Q: What is the target, and where is its site?

A: It is a Methylobacterium protein containing a transcriptional coactivator p15 (PC4) C-terminal domain. The site spans strands and adjoining loops, mixing aromatic side chains with arginines.

Q: The target sequence is: MTEPRTFCSIRKGNSEEIRVRLAEYRGAAFVDIRAFAPVRHKGGEPVPTRNGVCISRLRLRELIVGLQAIEREEGGR

The starting binder, a nanobody numbered sequentially rather than by an antibody scheme, is: QVQLQESGGGLEQPGGSLRLSCATSGVDFDDYYIGWYRQAPGKQRELVATFIFGGNPIYADFVEGRFTISRDNAKNTVYLQMNGLRPEDTAVYYCHAEYYDRSTGRTYEYWGQGTQVTVSS

Computed backbone of the complex, before any changes:
Amino acid sequence: MTEPRTFCSIRKGNSEEIRVRLAEYRGAAFVDIRAFAPVRHKGGEPVPTRNGVCISRLRLRELIVGLQAIEREEGGR
Amino acid sequence: QVQLQESGGGLEQPGGSLRLSCATSGVDFDDYYIGWYRQAPGKQRELVATFIFGGNPIYADFVEGRFTISRDNAKNTVYLQMNGLRPEDTAVYYCHAEYYDRSTGRTYEYWGQGTQVTVSS
Repeated sequence: MTEPRTFCSIRKGNSEEIRVRLAEYRGAAFVDIRAFAPVRHKGGEPVPTRNGVCISRLRLRELIVGLQAIEREEGGR
Repeated sequence: QVQLQESGGGLEQPGGSLRLSCATSGVDFDDYYIGWYRQAPGKQRELVATFIFGGNPIYADFVEGRFTISRDNAKNTVYLQMNGLRPEDTAVYYCHAEYYDRSTGRTYEYWGQGTQVTVSS
């Protein structure tokens, strides 16, 4: 697997973005939520930074439940 | 210069436990993927567990919650706590570090010499 699948990108500041990806490393798949920033010599194509979290695919439901709880609270304002 | 030295392997019975250690030098845990691989006789080397930069670790599916990777930054040491050992866990276990040079896009890999884990059937 040469490239993770990005499911959304969220703007962060002027030049960074938060990517939500289904990533793979050496046969292990995981959910990755991480800041990407441009590198000048690569034509501005963003690369991953160390600012992020990896979440096991087995724990994805727990993340979704938490995010839905936040969304429900914000929607009831 | 990156140096990796494993220890803690040995012979165990099914259901037993072992703790592997990897002494490191030349590795900044926040800038490297660092973790454990294994290679059983006649098989290819496969990931067991690794830290992604200074963040959360990931585990291969076969670990099934039985192994825990941890680290002690003050001692420059990475550990693999192996519980619920099974005969299929028999392998040479290697410490591995991978550096991703963000400025060039190149990766560099470093391997220890390995430590044998044998789980009797």

What kind of evidence is there?

A: All structures and binding outcomes are predictions from modeled complexes, with nothing measured.

Q: Is Phe53→Tyr, in the binder's CDR2, an upgrade over the starting design?

A: Yes, it's a predicted upgrade and becomes the current lead. Phe53 lies against target Arg50, whereas Tyr53 hydrogen-bonds to target Arg21 and rests on Arg34 and Pro48. Binder Asn56 also gains a hydrogen bond to target Arg34. The added hydroxyl seems to give the ring a polar anchor.

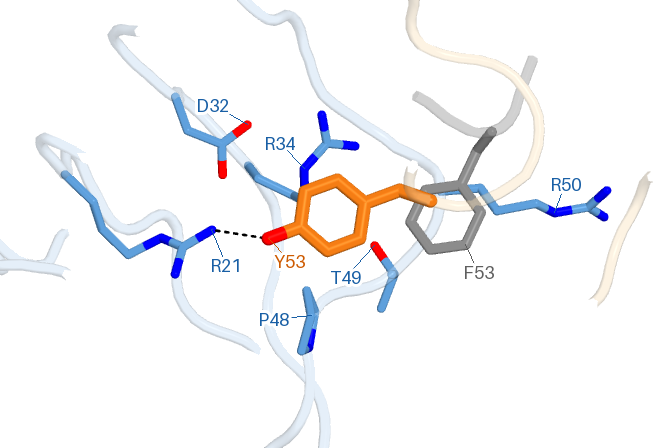
Phe53→Tyr near target Arg21, Arg34, Pro48 and Arg50, with the old side chain gray, the new one orange and target residues blue. Here and below, any dashes link polar atoms that lie close in one sampled model; some don't hold up in repeat predictions, and the text doesn't count them.

Q: Does Tyr33→Phe, in CDR1, disrupt association with the target?

A: No, predicted association is essentially unaffected, and the lead keeps Tyr33. Both rings sit against target Tyr25, so this hydroxyl appears dispensable. Added contact between binder Asp30 and target Arg50 brings no clear benefit.

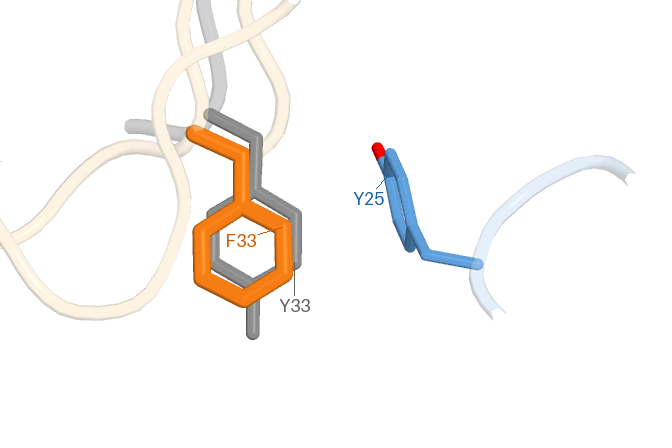
Tyr33→Phe beside target Tyr25.

Q: What does Glu98→Asp, in CDR3, mean for target engagement?

A: Probably no change in predicted engagement, so Glu98 stays. The shorter acid retains the hydrogen bond to target Tyr25 and the salt bridge to Arg26. It loses packing against Tyr25, while binder Tyr53 picks up target Phe30. The carboxylate seems to matter more than its reach.

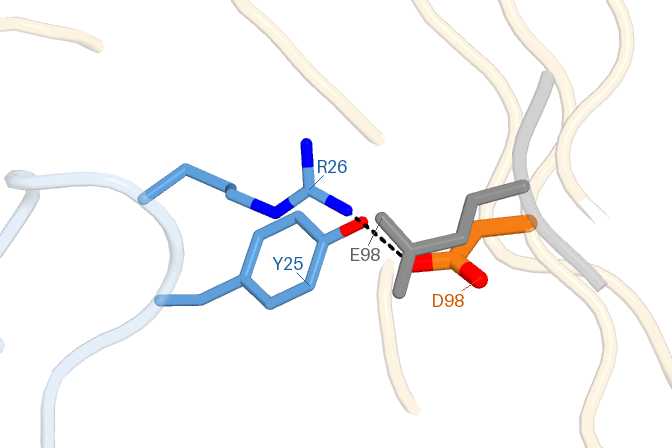
Glu98→Asp with target Tyr25 and Arg26.

Q: How should Glu109→Phe, also in CDR3, rank against the current lead?

A: Far below it in predicted binding. Glu109 forms a salt bridge with target Arg26, which an uncharged ring cannot do. The variant has no reliable pose, so the lost charge pairing is a likely cause, though its new contacts are unknown.

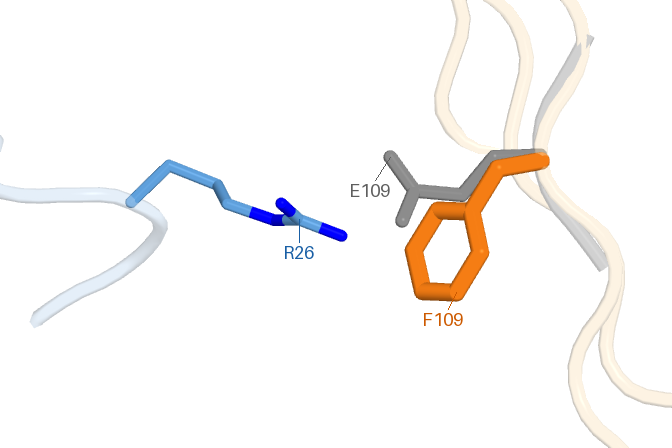
Glu109→Phe near target Arg26, with the variant laid onto the earlier design's pose.

Q: Is Asp30→Arg, in CDR1, an upgrade?

A: No, it's a predicted downgrade. In the current lead, Asp30 makes a salt bridge with target Arg50. The variant cannot be placed with confidence, but reversing the charge plausibly turns attraction into repulsion.

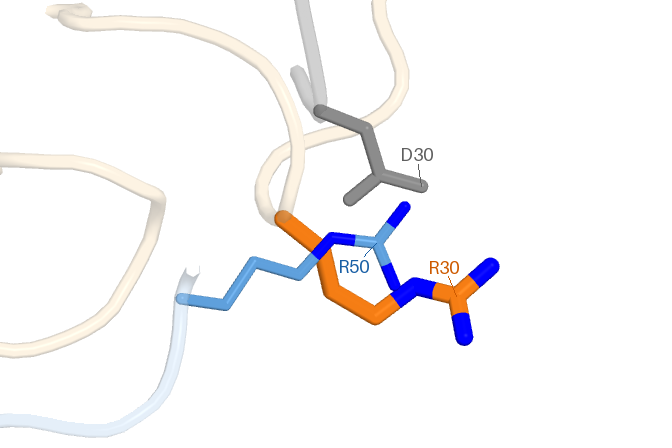
Asp30→Arg near target Arg50.

Q: Does Tyr33→Trp disrupt association?

A: Yes, association is predicted to suffer. Binder Tyr33 leans on target Tyr25, and the larger indole may not fit the space that accepts Tyr or Phe. The variant's pose is too uncertain to confirm that.

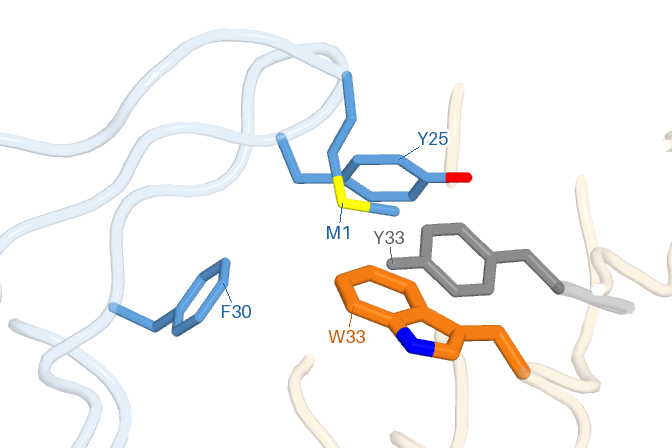
Tyr33→Trp with target Met1, Tyr25 and Phe30.

Q: What is the consequence of Thr50→Tyr, in CDR2?

A: Probably weaker engagement, according to the prediction. The compact Thr50 also tucks against target Tyr25. A bulky ring might crowd that contact, although no dependable pose emerges.

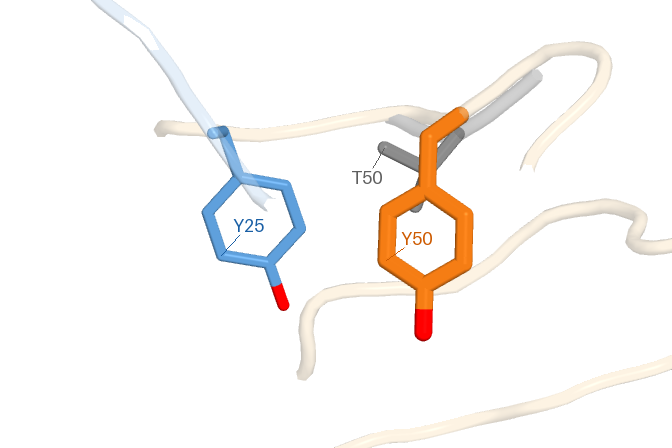
Thr50→Tyr beside target Tyr25.

Q: Where should Pro57→Val, in CDR2, rank?

A: Below the current lead in predicted binding. Pro57 only grazes target Cys54, and the variant's placement is uncertain, so contacts do not explain the drop. Proline restricts the backbone and may help hold its neighbors in position.

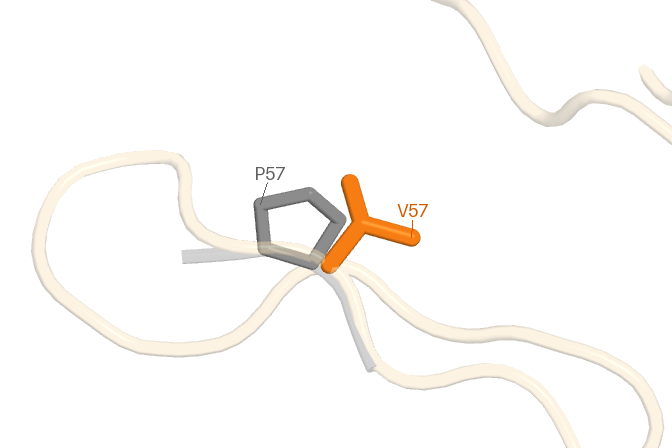
Pro57→Val, with no target residue close enough to be drawn.

Q: Is Ile58→Phe, in CDR2, an upgrade?

A: No, it's predicted to be a sideways move, and Ile58 stays. Ile58 covers target Tyr25, Phe30 and Cys54. Phe keeps the first two and trades Cys54 for Ala28, while binder Asn56 also loses Cys54. Gains elsewhere, including a hydrogen bond from binder Tyr37 to target Arg26, may offset those losses.

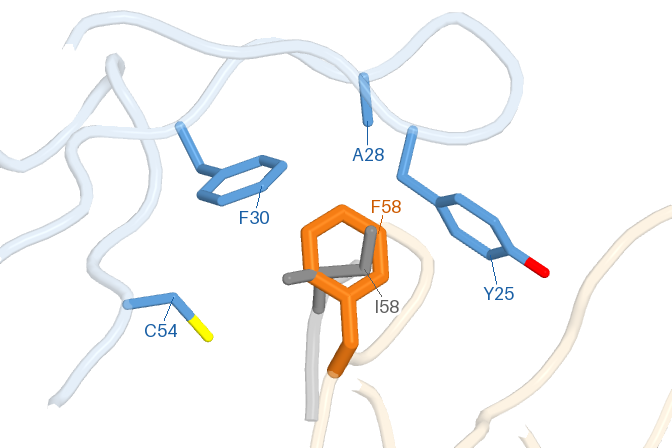
Ile58→Phe among target Tyr25, Ala28, Phe30 and Cys54.

Q: Does Asn56→Thr, in CDR2, disrupt association?

A: No, predicted association is promoted, and Thr56 joins Tyr53 in the current lead. Like Asn, Thr hydrogen-bonds to target Arg34 and touches Cys54, but it also reaches target Val53. Its hydroxyl and methyl seem to suit this partly polar, partly hydrophobic spot, even though binder Ile52 loses contact with target Tyr25 and Cys54.

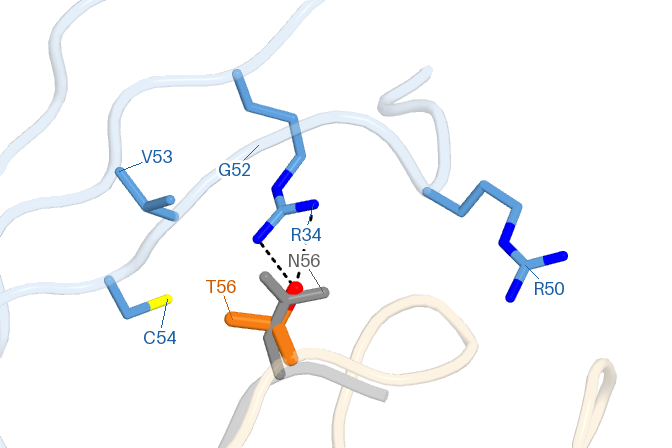
Asn56→Thr with target Arg34, Val53 and Cys54.

Q: What does Asp101→Glu, in CDR3, do to engagement?

A: Probably nothing, as predicted binding holds steady, and Asp101 stays. Neither acid makes lasting contact with the target, so the extra length has little to act on.

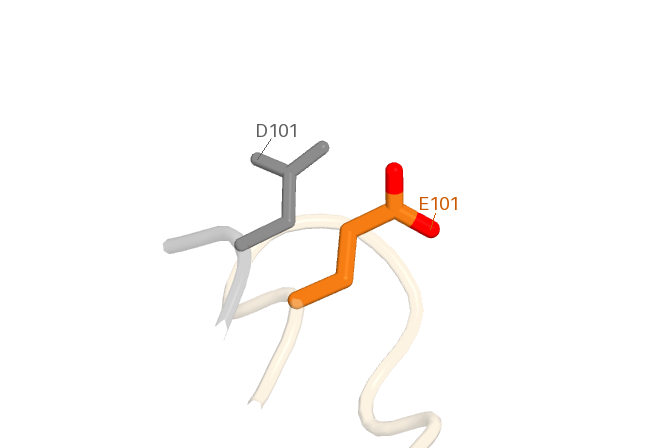
Asp101→Glu, with no target residue near enough to be drawn.

Q: How should the reversion Tyr53→Phe rank?

A: Far below the current lead in predicted binding. The binder's ring still meets target Arg34, but the hydrogen bond to Arg21 and the contact with Pro48 both vanish. Only a hydroxyl is removed, which suggests that it holds the ring in a productive position.

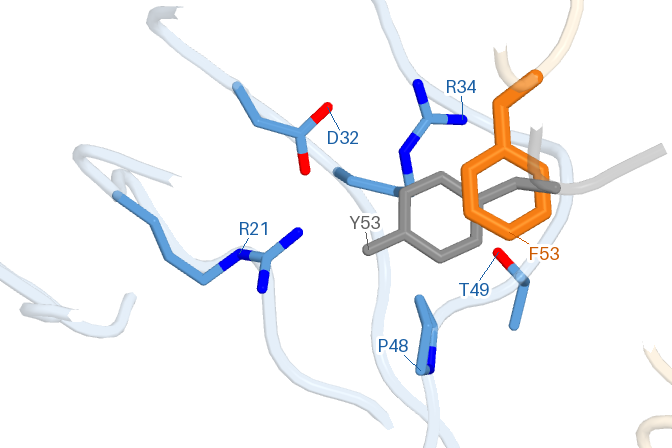
Tyr53→Phe near target Arg21, Arg34 and Pro48.

Q: Is Ile58→Met an upgrade?

A: No, the prediction is a sideways move, and Ile58 remains. The flexible Met covers the same target residues: Tyr25, Phe30 and Cys54. Binder Asp61 gains a hydrogen bond to target Ser56, without a clear overall benefit.

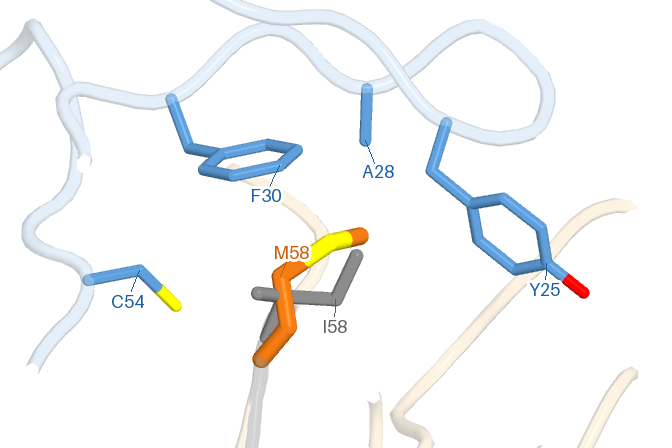
Ile58→Met among target Tyr25, Ala28, Phe30 and Cys54.

Q: Does Tyr59→Phe, in CDR2, disrupt association?

A: No, modeled association is about the same, and the lead keeps Tyr59. Either ring merely brushes target Ala28, so the hydroxyl apparently contributes little at this edge of the interface.

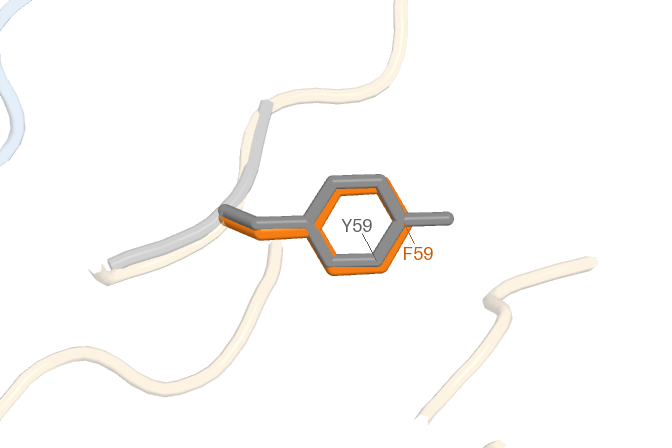
Tyr59→Phe, with no target residue within drawing range.

Q: What is the consequence of Tyr53→Asp?

A: Probably much weaker engagement, by the prediction. Binder Tyr53 hydrogen-bonds to target Arg21 and lies against Arg34 and Pro48, while the Asp variant finds no trustworthy pose. An acid might seem suited to arginines, but Asp lacks tyrosine's reach and flat surface, and target Asp32 nearby could repel it.

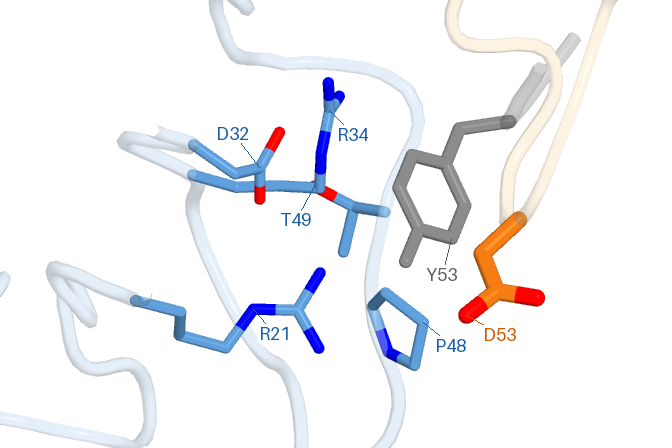
Tyr53→Asp near target Arg21, Asp32, Arg34 and Pro48.

Q: How should Ile58→Leu rank?

A: Above the current lead in predicted binding, so Leu58 is carried forward. It keeps target Tyr25, Phe30 and Cys54 and adds Ala28, a combination that Ile, Phe and Met each fall short of. Its branching probably fits this patch better. Binder Tyr37 also gains packing on target Arg26, and binder Asp61 hydrogen-bonds to target Ser56, though that bond also appears with Met and is unlikely to explain the gain alone.

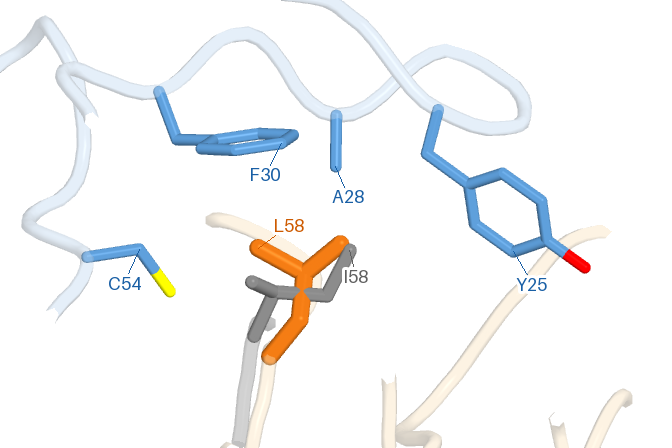
Ile58→Leu among target Tyr25, Ala28, Phe30 and Cys54.

Q: Is Thr50→Ala an upgrade?

A: No, it's a large predicted downgrade. Thr50 sits snugly against target Tyr25, which Ala hardly reaches. Binder Leu47 and Ile52 pick up contact with that ring but do not compensate. Since Tyr also fares worse here, the position seems to need an intermediate size.

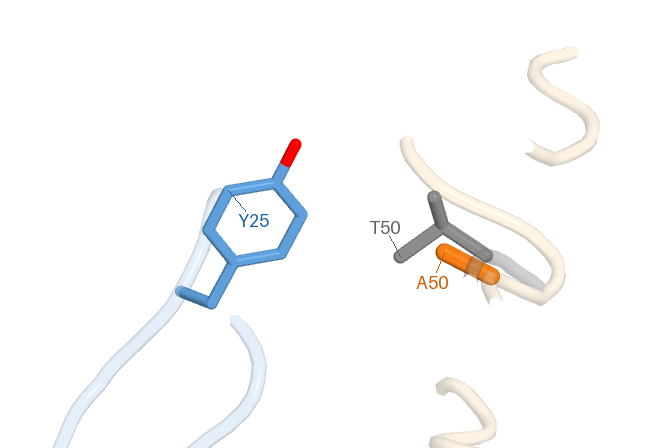
Thr50→Ala beside target Tyr25.

Q: Does Tyr33→Val disrupt association?

A: Yes, predicted association is disrupted. Val still touches target Tyr25, but offers less surface than a ring. Binder Ile52 regains target Tyr25 and Cys54, while binder Leu58 loses Cys54. With Phe tolerated and Trp unfavorable, a single aromatic ring appears to fit best.

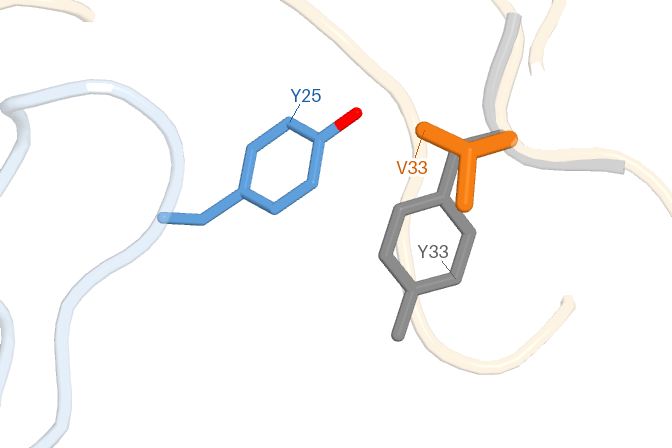
Tyr33→Val beside target Tyr25.

Q: Which design is best overall?

A: The one combining Phe53→Tyr, Asn56→Thr and Ile58→Leu, all in CDR2. Its predicted binding is far better than that of the start, with moderate confidence in the modeled interface.

Its sequence is: QVQLQESGGGLEQPGGSLRLSCATSGVDFDDYYIGWYRQAPGKQRELVATFIYGGTPLYADFVEGRFTISRDNAKNTVYLQMNGLRPEDTAVYYCHAEYYDRSTGRTYEYWGQGTQVTVSS

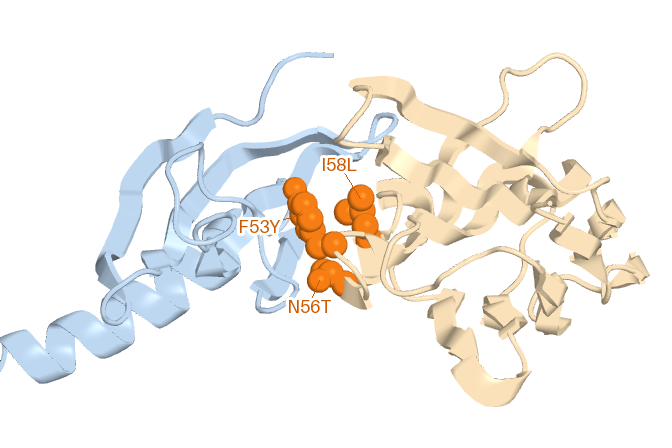
The whole final complex, with the target pale blue, the binder pale orange and the side chains that differ from the start as orange spheres.

Q: What does this target want from a binder?

A: The predictions favor close, well-sized packing around target Tyr25: a single aromatic ring at binder position 33, a compact Thr at 50, and Leu at 58, which also spans target Ala28, Phe30 and Cys54.

They also favor polar partners for the target's arginines. Binder Tyr53 offers its hydroxyl to Arg21 and its ring to Arg34 and Pro48, while binder Thr56 hydrogen-bonds to Arg34 and touches Cys54. Acids at binder positions 98 and 109 pair with target Arg26, with Glu or Asp serving at 98, and binder Asp30 pairs with target Arg50. Conservative substitutions at binder positions 59 and 101 matter little.

The predictions argue against reversing the charge at binder position 30, swapping the acid at 109 for a hydrophobic ring, replacing Pro57 with Val, making the side chain at 33 or 50 much larger or smaller, and giving up the hydroxyl or ring of Tyr53.